Student: What is the starting design, and how does it sit on its target?

Tutor: It is a nanobody against an AtuA-like ferredoxin-fold domain-containing protein from an unclassified Geomicrobium. All structures and outcomes here are computed, and none is measured in an assay.

Target: MKTIRLHEVAHARAGDKGEDTTISVFLYDDTYYDQIVEQIGAEQVRAHFTGIASGVVECFLLPQLAAVHYVIRGTRKGGVAAALELDAHGKSLGWHLLQMHVKL

Starting nanobody: DVQLVESGGGLVQPGGSLRLSCAYSGSLNGIVIMDWYRQAPGKERELVAGIPSLKGSSADSTNYADSVKGRFTISRDSAKNTVYLQMNSLKPEDTAVYYCNAEEISRRSINNYWGQGTQVTVSS

Co-folded model of the target and the binder:
């Protein structure tokens, strides 16, 4: 097994849903879909967002797009903005999620 | 244009039941997730339940807020472009405006469409 960053095999888009942040992760190739999605479930993503978002993470599987969609509750946009604005290139919450490691 | 119309709200006593409906119309050319959100006065709008609304999908993946698990059930009728929220064992803390949301997801964009909301009041 090899440990990789999720961005090596996926792209992400982020959006807003009221006070929540939504993120879709799209795999470039659906060959490893099942293996990857079991490693990026709601609890793994919630743990990865510790200190950035205070709320629950909901997870929706979209296998027909080789994708996973998350709704991430955040009650403090300032906290999220502060955590991400340390990146000189203005990283998004989608890019933060894509830093997760998965084993293939 | 996507349009969402909620119905089924009202006044109900604690322990009672309501069924909300959300009918959508318009041109949706992508994968759609249908959600119910709610907002109580002075509170943030929160997710209640969500369901992928995928034509010809082999599997649905539903999610519920912890506060409604076991009491609320989201379902859909893809032939009618309608999503339902069955609310049982209602409590005063379920009092809120309930909003239907349609999320159109593609590899290029995430678009969100909202209804006008329907009031649910749980009071003795």
């Amino acid at each position: 097994m090899k440990t990789i960053r999720l961005h090596e095999v996926a792209h992400a888009r982020a959006g807003d849903k009221g006070e929540d942040t939504t993120i879709s992760v799209f795999l470039y190739d659906d060959t490893y879909y099942d293996q990857i999605v079991e490693q990026i479930g709601a609890e793994q993503v919630r743990a990865h967002f510790t200190g950035i978002a205070s709320g629950v993470v909901e997870c929706f599987l979209l296998p027909q797009l080789a994708a996973v969609h998350y709704v991430i509750r955040g009650t403090r946009k300032g906290g999220v903005a502060a955590a991400l604005e340390l990146d000189a290139h203005g990283k998004s919450l989608g890019w933060h999620l894509l830093q997760m490691h998965v084993k293939l | 244009d996507v349009q969402l119309v909620e119905s089924g709200g009202g006044l109900v006593q604690p322990g009672g039941s309501l069924r909300l409906s959300c009918a959508y119309s318009g041109s949706l050319n992508g994968i759609v997730i249908m959600d119910w959100y709610r907002q109580a006065p002075g509170k943030e709008r929160e997710l209640v339940a969500g369901i992928p609304s995928l034509k010809g999908s082999s599997a649905d993946s539903t999610n519920y807020a912890d506060s409604v698990k076991g009491r609320f059930t989201i379902s859909r009728d893809s032939a009618k472009n309608t999503v339902y929220l069955q609310m049982n064992s209602l409590k005063p803390e379920d009092t809120a405006v309930y909003y239907c949301n349609a999320e159109e997801i593609s590899r290029r964009s995430i678009n969100n469409y909202w209804g006008q909301g329907t009031q649910v009041t749980v009071s003795s």

Numbering runs sequentially along each chain, with no antibody scheme. The binder's Ile33, Pro52 and Ile105 cover a largely hydrophobic target patch of Phe26, Phe60, Leu62 and His69. Binder Asp35 and Glu103 form salt bridges with target Lys17, while the CDR3 backbone hydrogen-bonds to target Arg13.

Student: The first candidate pairs Gly50→Thr in CDR2 with Arg108→Ser in CDR3. Gly50 grazes target Phe60, and Arg108's backbone bonds to target Arg13. What is the net effect on binding?

Tutor: None is predicted, so the starting design remains the running best. Thr50 rests against Phe60, and Ser108 keeps the backbone bond, which presumably needs no arginine side chain.

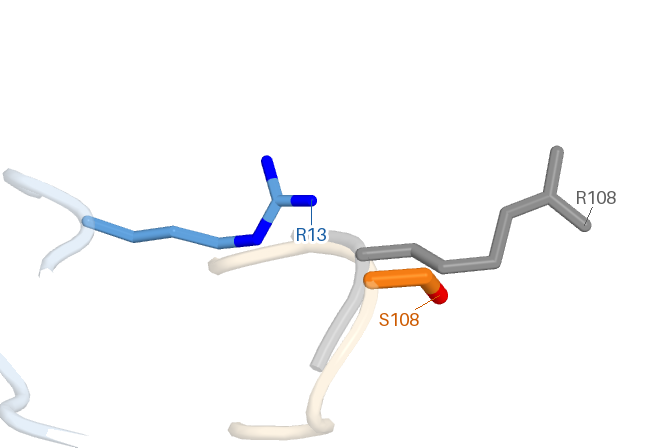
Arg108→Ser beside target Arg13, with the old side chain gray, the new one orange and target residues blue. Here and below, any dashes link polar atoms that lie close in one sampled model; the text follows the consensus of the predictions, so the two can differ.

Student: Leu54 in CDR2 brushes target Leu62, and Ser106 in CDR3 brushes target Arg13 and Phe26. Do Leu54→Ile and Ser106→Gly together weaken binding?

Tutor: Yes, predicted binding is weaker, and no reliable pose emerges. Glycine might loosen CDR3, but the two mutations' effects cannot be separated.

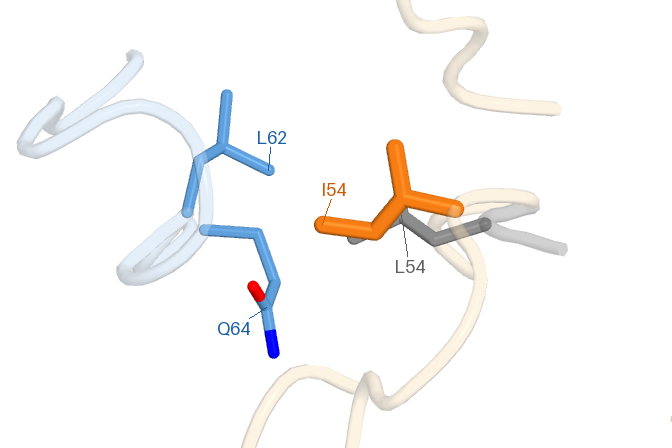
Leu54→Ile with target Leu62 and Gln64.

Student: Is Gly50→Phe with Asn101→Trp likely to gain or lose affinity? Gly50 lies near target Phe60, and Asn101 in CDR3 touches and hydrogen-bonds to target Lys17.

Tutor: It is expected to lose a great deal, and the binder finds no convincing placement. Either large ring could crowd the interface.

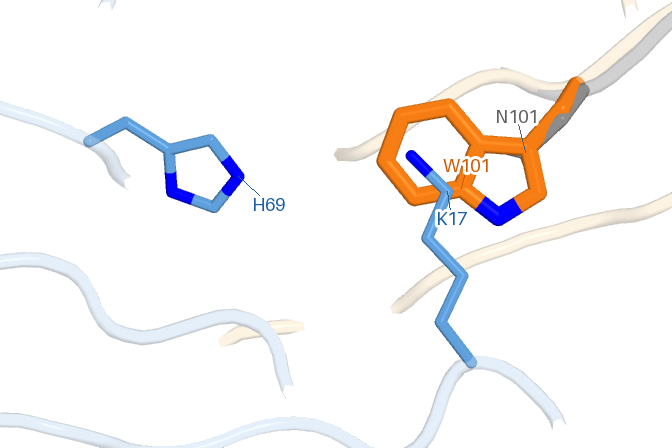
Asn101→Trp with target Lys17 and His69.

Student: Besides its salt bridge, binder Glu103 hydrogen-bonds to target Thr22 and His69. How does Glu103→Thr compare with the running best?

Tutor: It probably underperforms. Thr103 keeps only a hydrogen bond to Lys17, apparently lacking the charge and reach to engage all these partners.

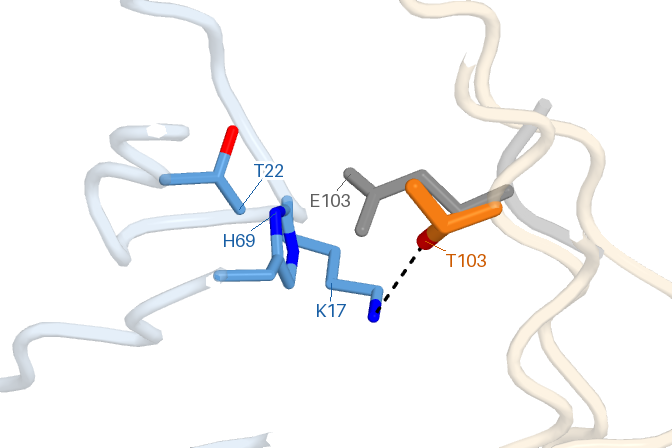
Glu103→Thr with target Lys17, Thr22 and His69.

Student: Ile31 in CDR1 leans on target Leu65. My colleague thinks Ile31→Asp binds more poorly. Is that so?

Tutor: No, it is predicted to bind more strongly and becomes the running best. Asp31 still leans on Leu65, so the contacts leave the gain unexplained.

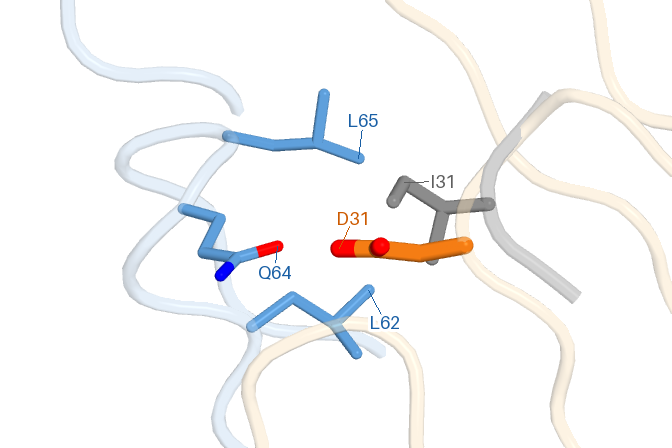
Ile31→Asp with target Leu62, Gln64 and Leu65.

Student: Ile110 in CDR3 lies against target Arg13. What does Ile110→Leu do to binding overall?

Tutor: It brings a large predicted loss. Leu110 touches target Arg13 and Ala14, while binder Asn63 loses contact with target Phe60. Perhaps moving the side chain's branch point disturbs how the binder sits.

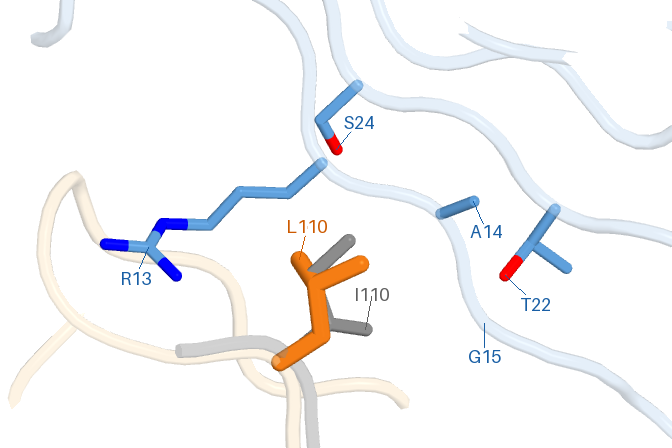
Ile110→Leu with target Arg13, Ala14, Thr22 and Ser24.

Student: Does Ile110→Thr, at that same contact with Arg13, make a weaker binder?

Tutor: No, a stronger one by prediction, and it becomes the running best. Thr110 hydrogen-bonds to Arg13, as do the backbones of binder Ser106 and Ser109. Binder Arg108 gives up its bond there, and Glu103 lets go of target Thr22. Threonine branches early like isoleucine and adds a hydroxyl, which plausibly suits this polar spot.

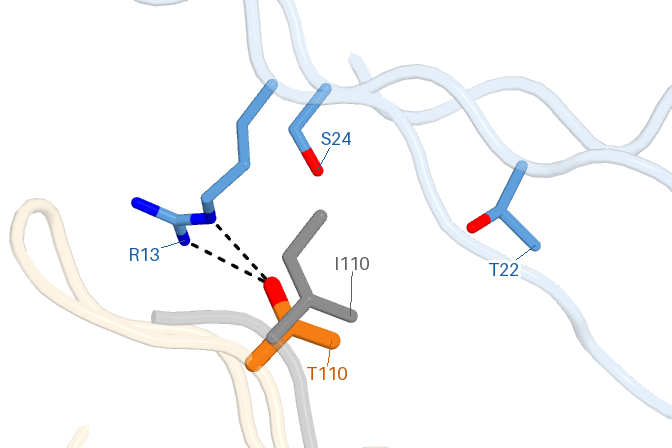
Ile110→Thr with target Arg13, Thr22 and Ser24.

Student: Ile33 in CDR1 nestles against target Phe60, Leu62 and His69. Would Ile33→Tyr gain or lose affinity?

Tutor: It is expected to lose heavily. Of those partners Tyr33 retains only Phe60, although binder Asp31 gains a hydrogen bond to target Gln64. The ring seems too large for the space isoleucine fills.

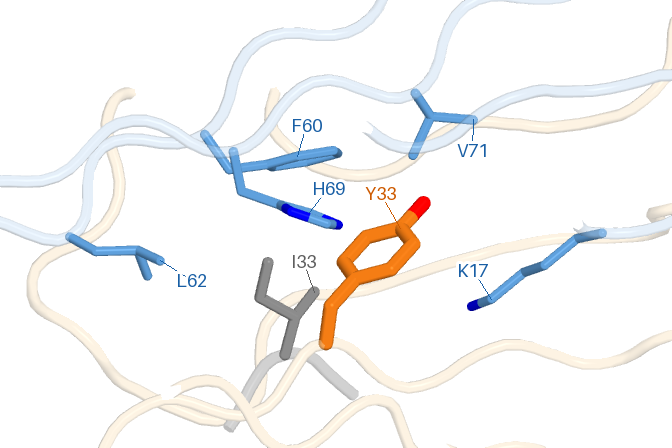
Ile33→Tyr with target Phe60, Leu62, His69 and Val71.

Student: Pro52 in CDR2 sits on target Phe60. How does Pro52→Leu measure up?

Tutor: It probably matches the running best, and is not kept. Leu52 also reaches target Leu62, and binder Leu54 meets target Leu62 and Pro63. However, binder Asp31 leaves target Leu65 and Ile33 leaves Leu62, so gains and losses may cancel.

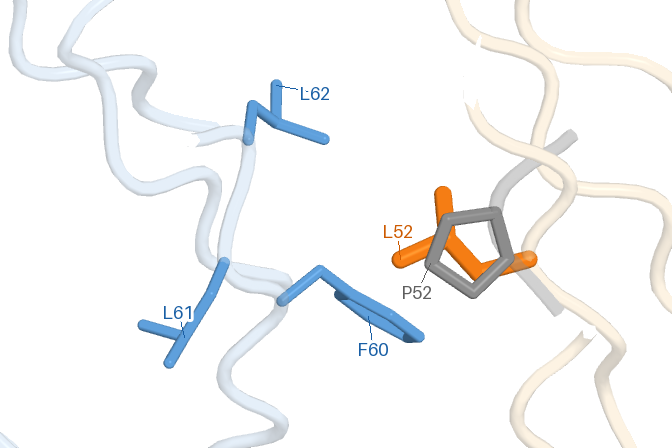
Pro52→Leu with target Phe60, Leu61 and Leu62.

Student: Ile51 in CDR2 hardly touches target Phe60. Is my colleague right to expect poorer binding from Ile51→Phe?

Tutor: Yes, the prediction agrees. Phe51 is just as marginal a contact, so the cause may lie in the nanobody's own packing.

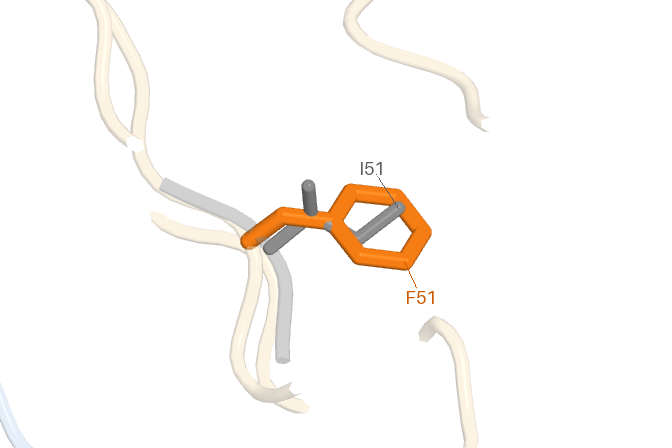
Ile51→Phe, with no target residue close enough to be drawn.

Student: What is the net effect of Pro52→Leu with Ser109→Asp? Pro52 rests on target Phe60, and Ser109's backbone bonds to target Arg13.

Tutor: Predicted binding is about the same, so neither mutation is kept. Leu52 again reaches target Leu62. Asp109 retains the backbone bond but forms no salt bridge with Arg13, which may be why its charge adds little.

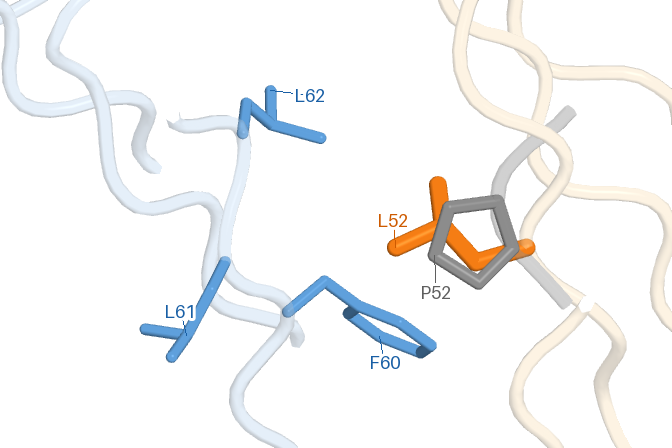
Pro52→Leu, from the candidate with Ser109→Asp, beside target Phe60, Leu61 and Leu62.

Student: Now Pro52→Leu, again over target Phe60, comes with Ser58→Tyr, at a CDR2 position with no lasting target contact. Is binding weaker?

Tutor: No, it is modelled as stronger, and both mutations join the running best. Leu52 covers target Phe60 and Leu62, binder Leu54 meets target Pro63, and binder Arg45's backbone bonds to target Arg73. Since Leu52 alone makes little difference, Tyr58 seems to tip the balance. It has no lasting contact either, so it may act through the loop's shape.

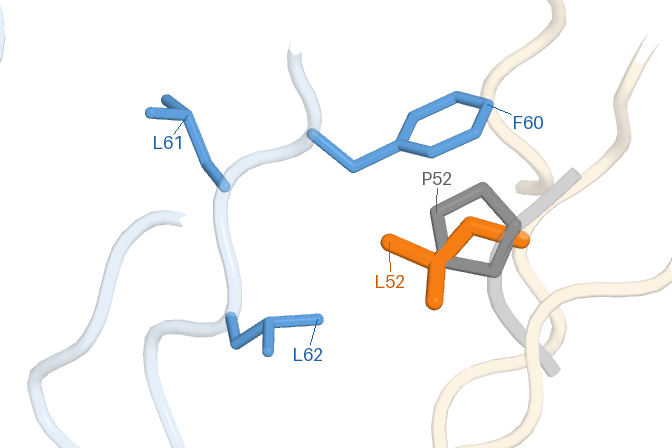
Pro52→Leu, from the candidate with Ser58→Tyr, beside target Phe60, Leu61 and Leu62.

Student: With Leu52 on target Phe60 and Leu62, and Ser109's backbone bonded to target Arg13, does Leu52→Asn plus Ser109→Leu gain or lose affinity?

Tutor: A large loss is expected. Leu109 keeps the backbone bond, but Asn52 only skims target Phe60 and Leu61, and binder Leu54 and Lys55 lose target Pro63 and Gln64. A polar amide on this hydrophobic patch is a plausible cause, though neither mutation is tried alone.

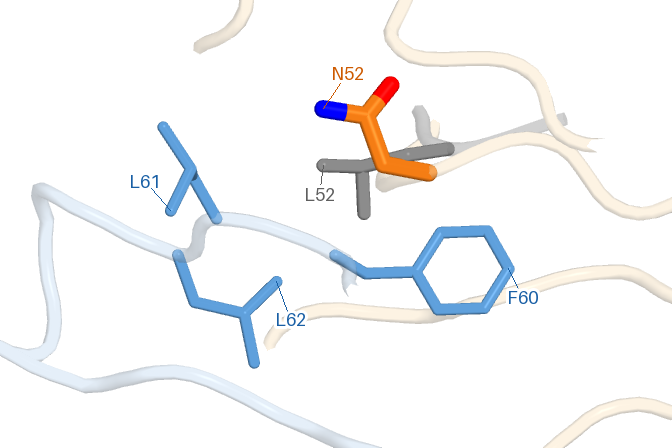
Leu52→Asn with target Phe60, Leu61 and Leu62.

Student: In CDR3, Glu103 holds target Lys17 and His69, and Ile105 fits against target Phe26, Leu62 and His69. How does Glu103→Asn with Ile105→Tyr compare?

Tutor: It probably falls far short of the running best, and has no dependable pose. Losing the charge, adding bulk, or both could be responsible.

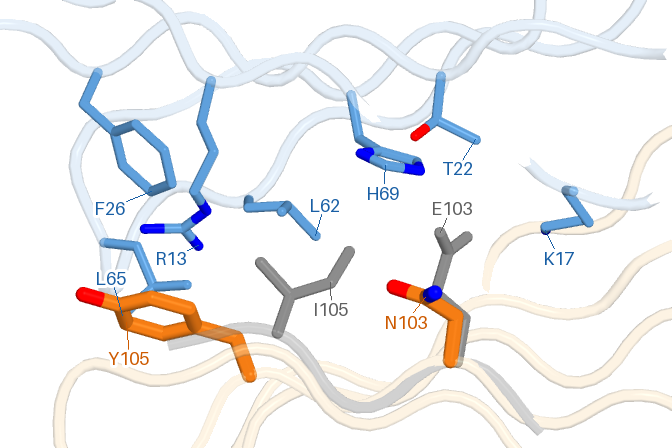
Glu103→Asn and Ile105→Tyr laid onto the earlier design's pose, with target Lys17, Phe26, Leu62 and His69.

Student: My colleague expects poorer binding from Ile51→Ala, where the isoleucine just grazes target Phe60. Do you agree?

Tutor: Yes, predicted binding is far poorer. Ala51 does contact Phe60, but binder Asp31 leaves target Leu65 and Ile33 leaves target His69. With both larger and smaller replacements faring worse, Ile51 probably supports the binding loops from within.

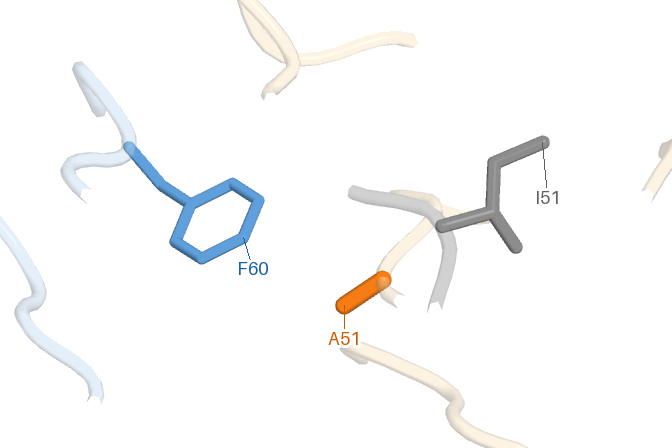
Ile51→Ala with target Phe60, the old binder laid onto the new pose.

Student: Binder Asp31 now touches target Leu62 and Leu65, and Leu54 touches target Pro63. What is the net effect of Asp31→Phe with Leu54→Ile?

Tutor: A large computed loss. Phe31 adds contact with target Gln64, but Ile54 slips off Pro63, and binder Glu44 and Arg45 lose target Glu19 and Arg73. The binder may shift as a whole, though neither mutation can be singled out.

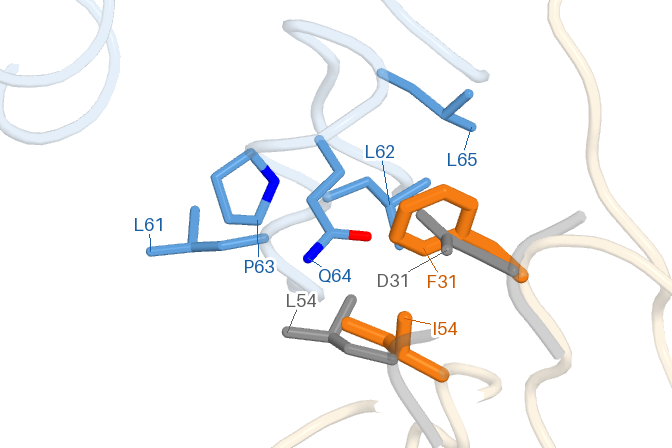
Asp31→Phe and Leu54→Ile with target Leu62, Pro63, Gln64 and Leu65.

Student: Binder Asn101 rests against target Lys17. Does Asn101→Trp by itself weaken binding?

Tutor: Yes, it is predicted to be far weaker, with no trustworthy pose. There is probably no room for tryptophan beside the lysine, which could also account for the earlier loss with Gly50→Phe.

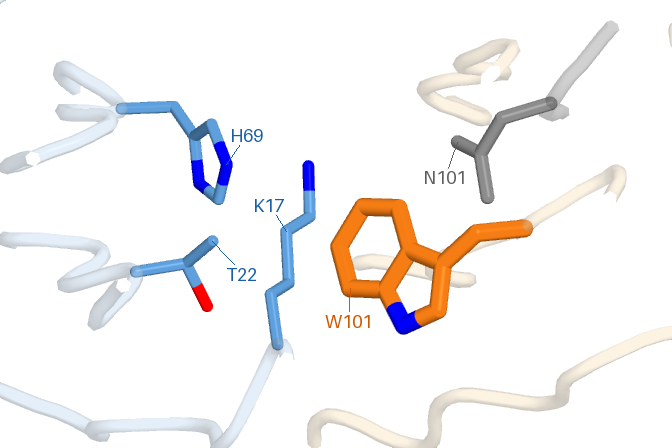
Asn101→Trp with target Lys17, Thr22 and His69.

Student: Which design is best overall?

Tutor: The one carrying Ile31→Asp, Pro52→Leu, Ser58→Tyr and Ile110→Thr. Its predicted binding is far better than the starting design's, and its interface is modelled with confidence.

Final nanobody: DVQLVESGGGLVQPGGSLRLSCAYSGSLNGDVIMDWYRQAPGKERELVAGILSLKGSYADSTNYADSVKGRFTISRDSAKNTVYLQMNSLKPEDTAVYYCNAEEISRRSTNNYWGQGTQVTVSS

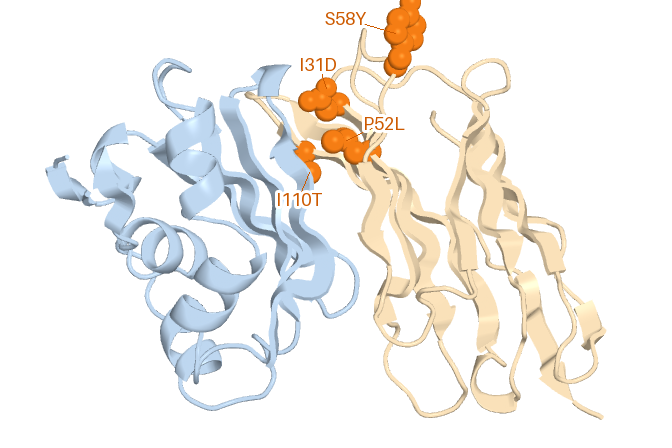
The whole final complex, with the target pale blue, the binder pale orange and side chains that differ from the start as orange spheres.

Student: So what does this target want from a binder?

Tutor: The predictions favor medium-sized aliphatic side chains over the target's Phe26, Phe60, Leu62 and His69, supplied by binder Ile33, Leu52 and Ile105. Target Lys17 is held by the acidic Asp35 and Glu103, with Tyr37, Asn101 and Trp114 alongside. Target Arg13 suits CDR3 backbone hydrogen bonds and a small hydroxyl-bearing residue at binder position 110. They also favor keeping Ile51, and choosing Asp31 and Tyr58 with Leu52, although the contacts do not explain the benefit of Asp31 or Tyr58.

They argue against large rings at binder positions 33, 51 and 101, alanine at 51, leucine at 110, and giving up the long acid at 103. Asparagine at 52, isoleucine at 54, phenylalanine at 31 and tyrosine at 105 are also suspect, but only from paired mutations.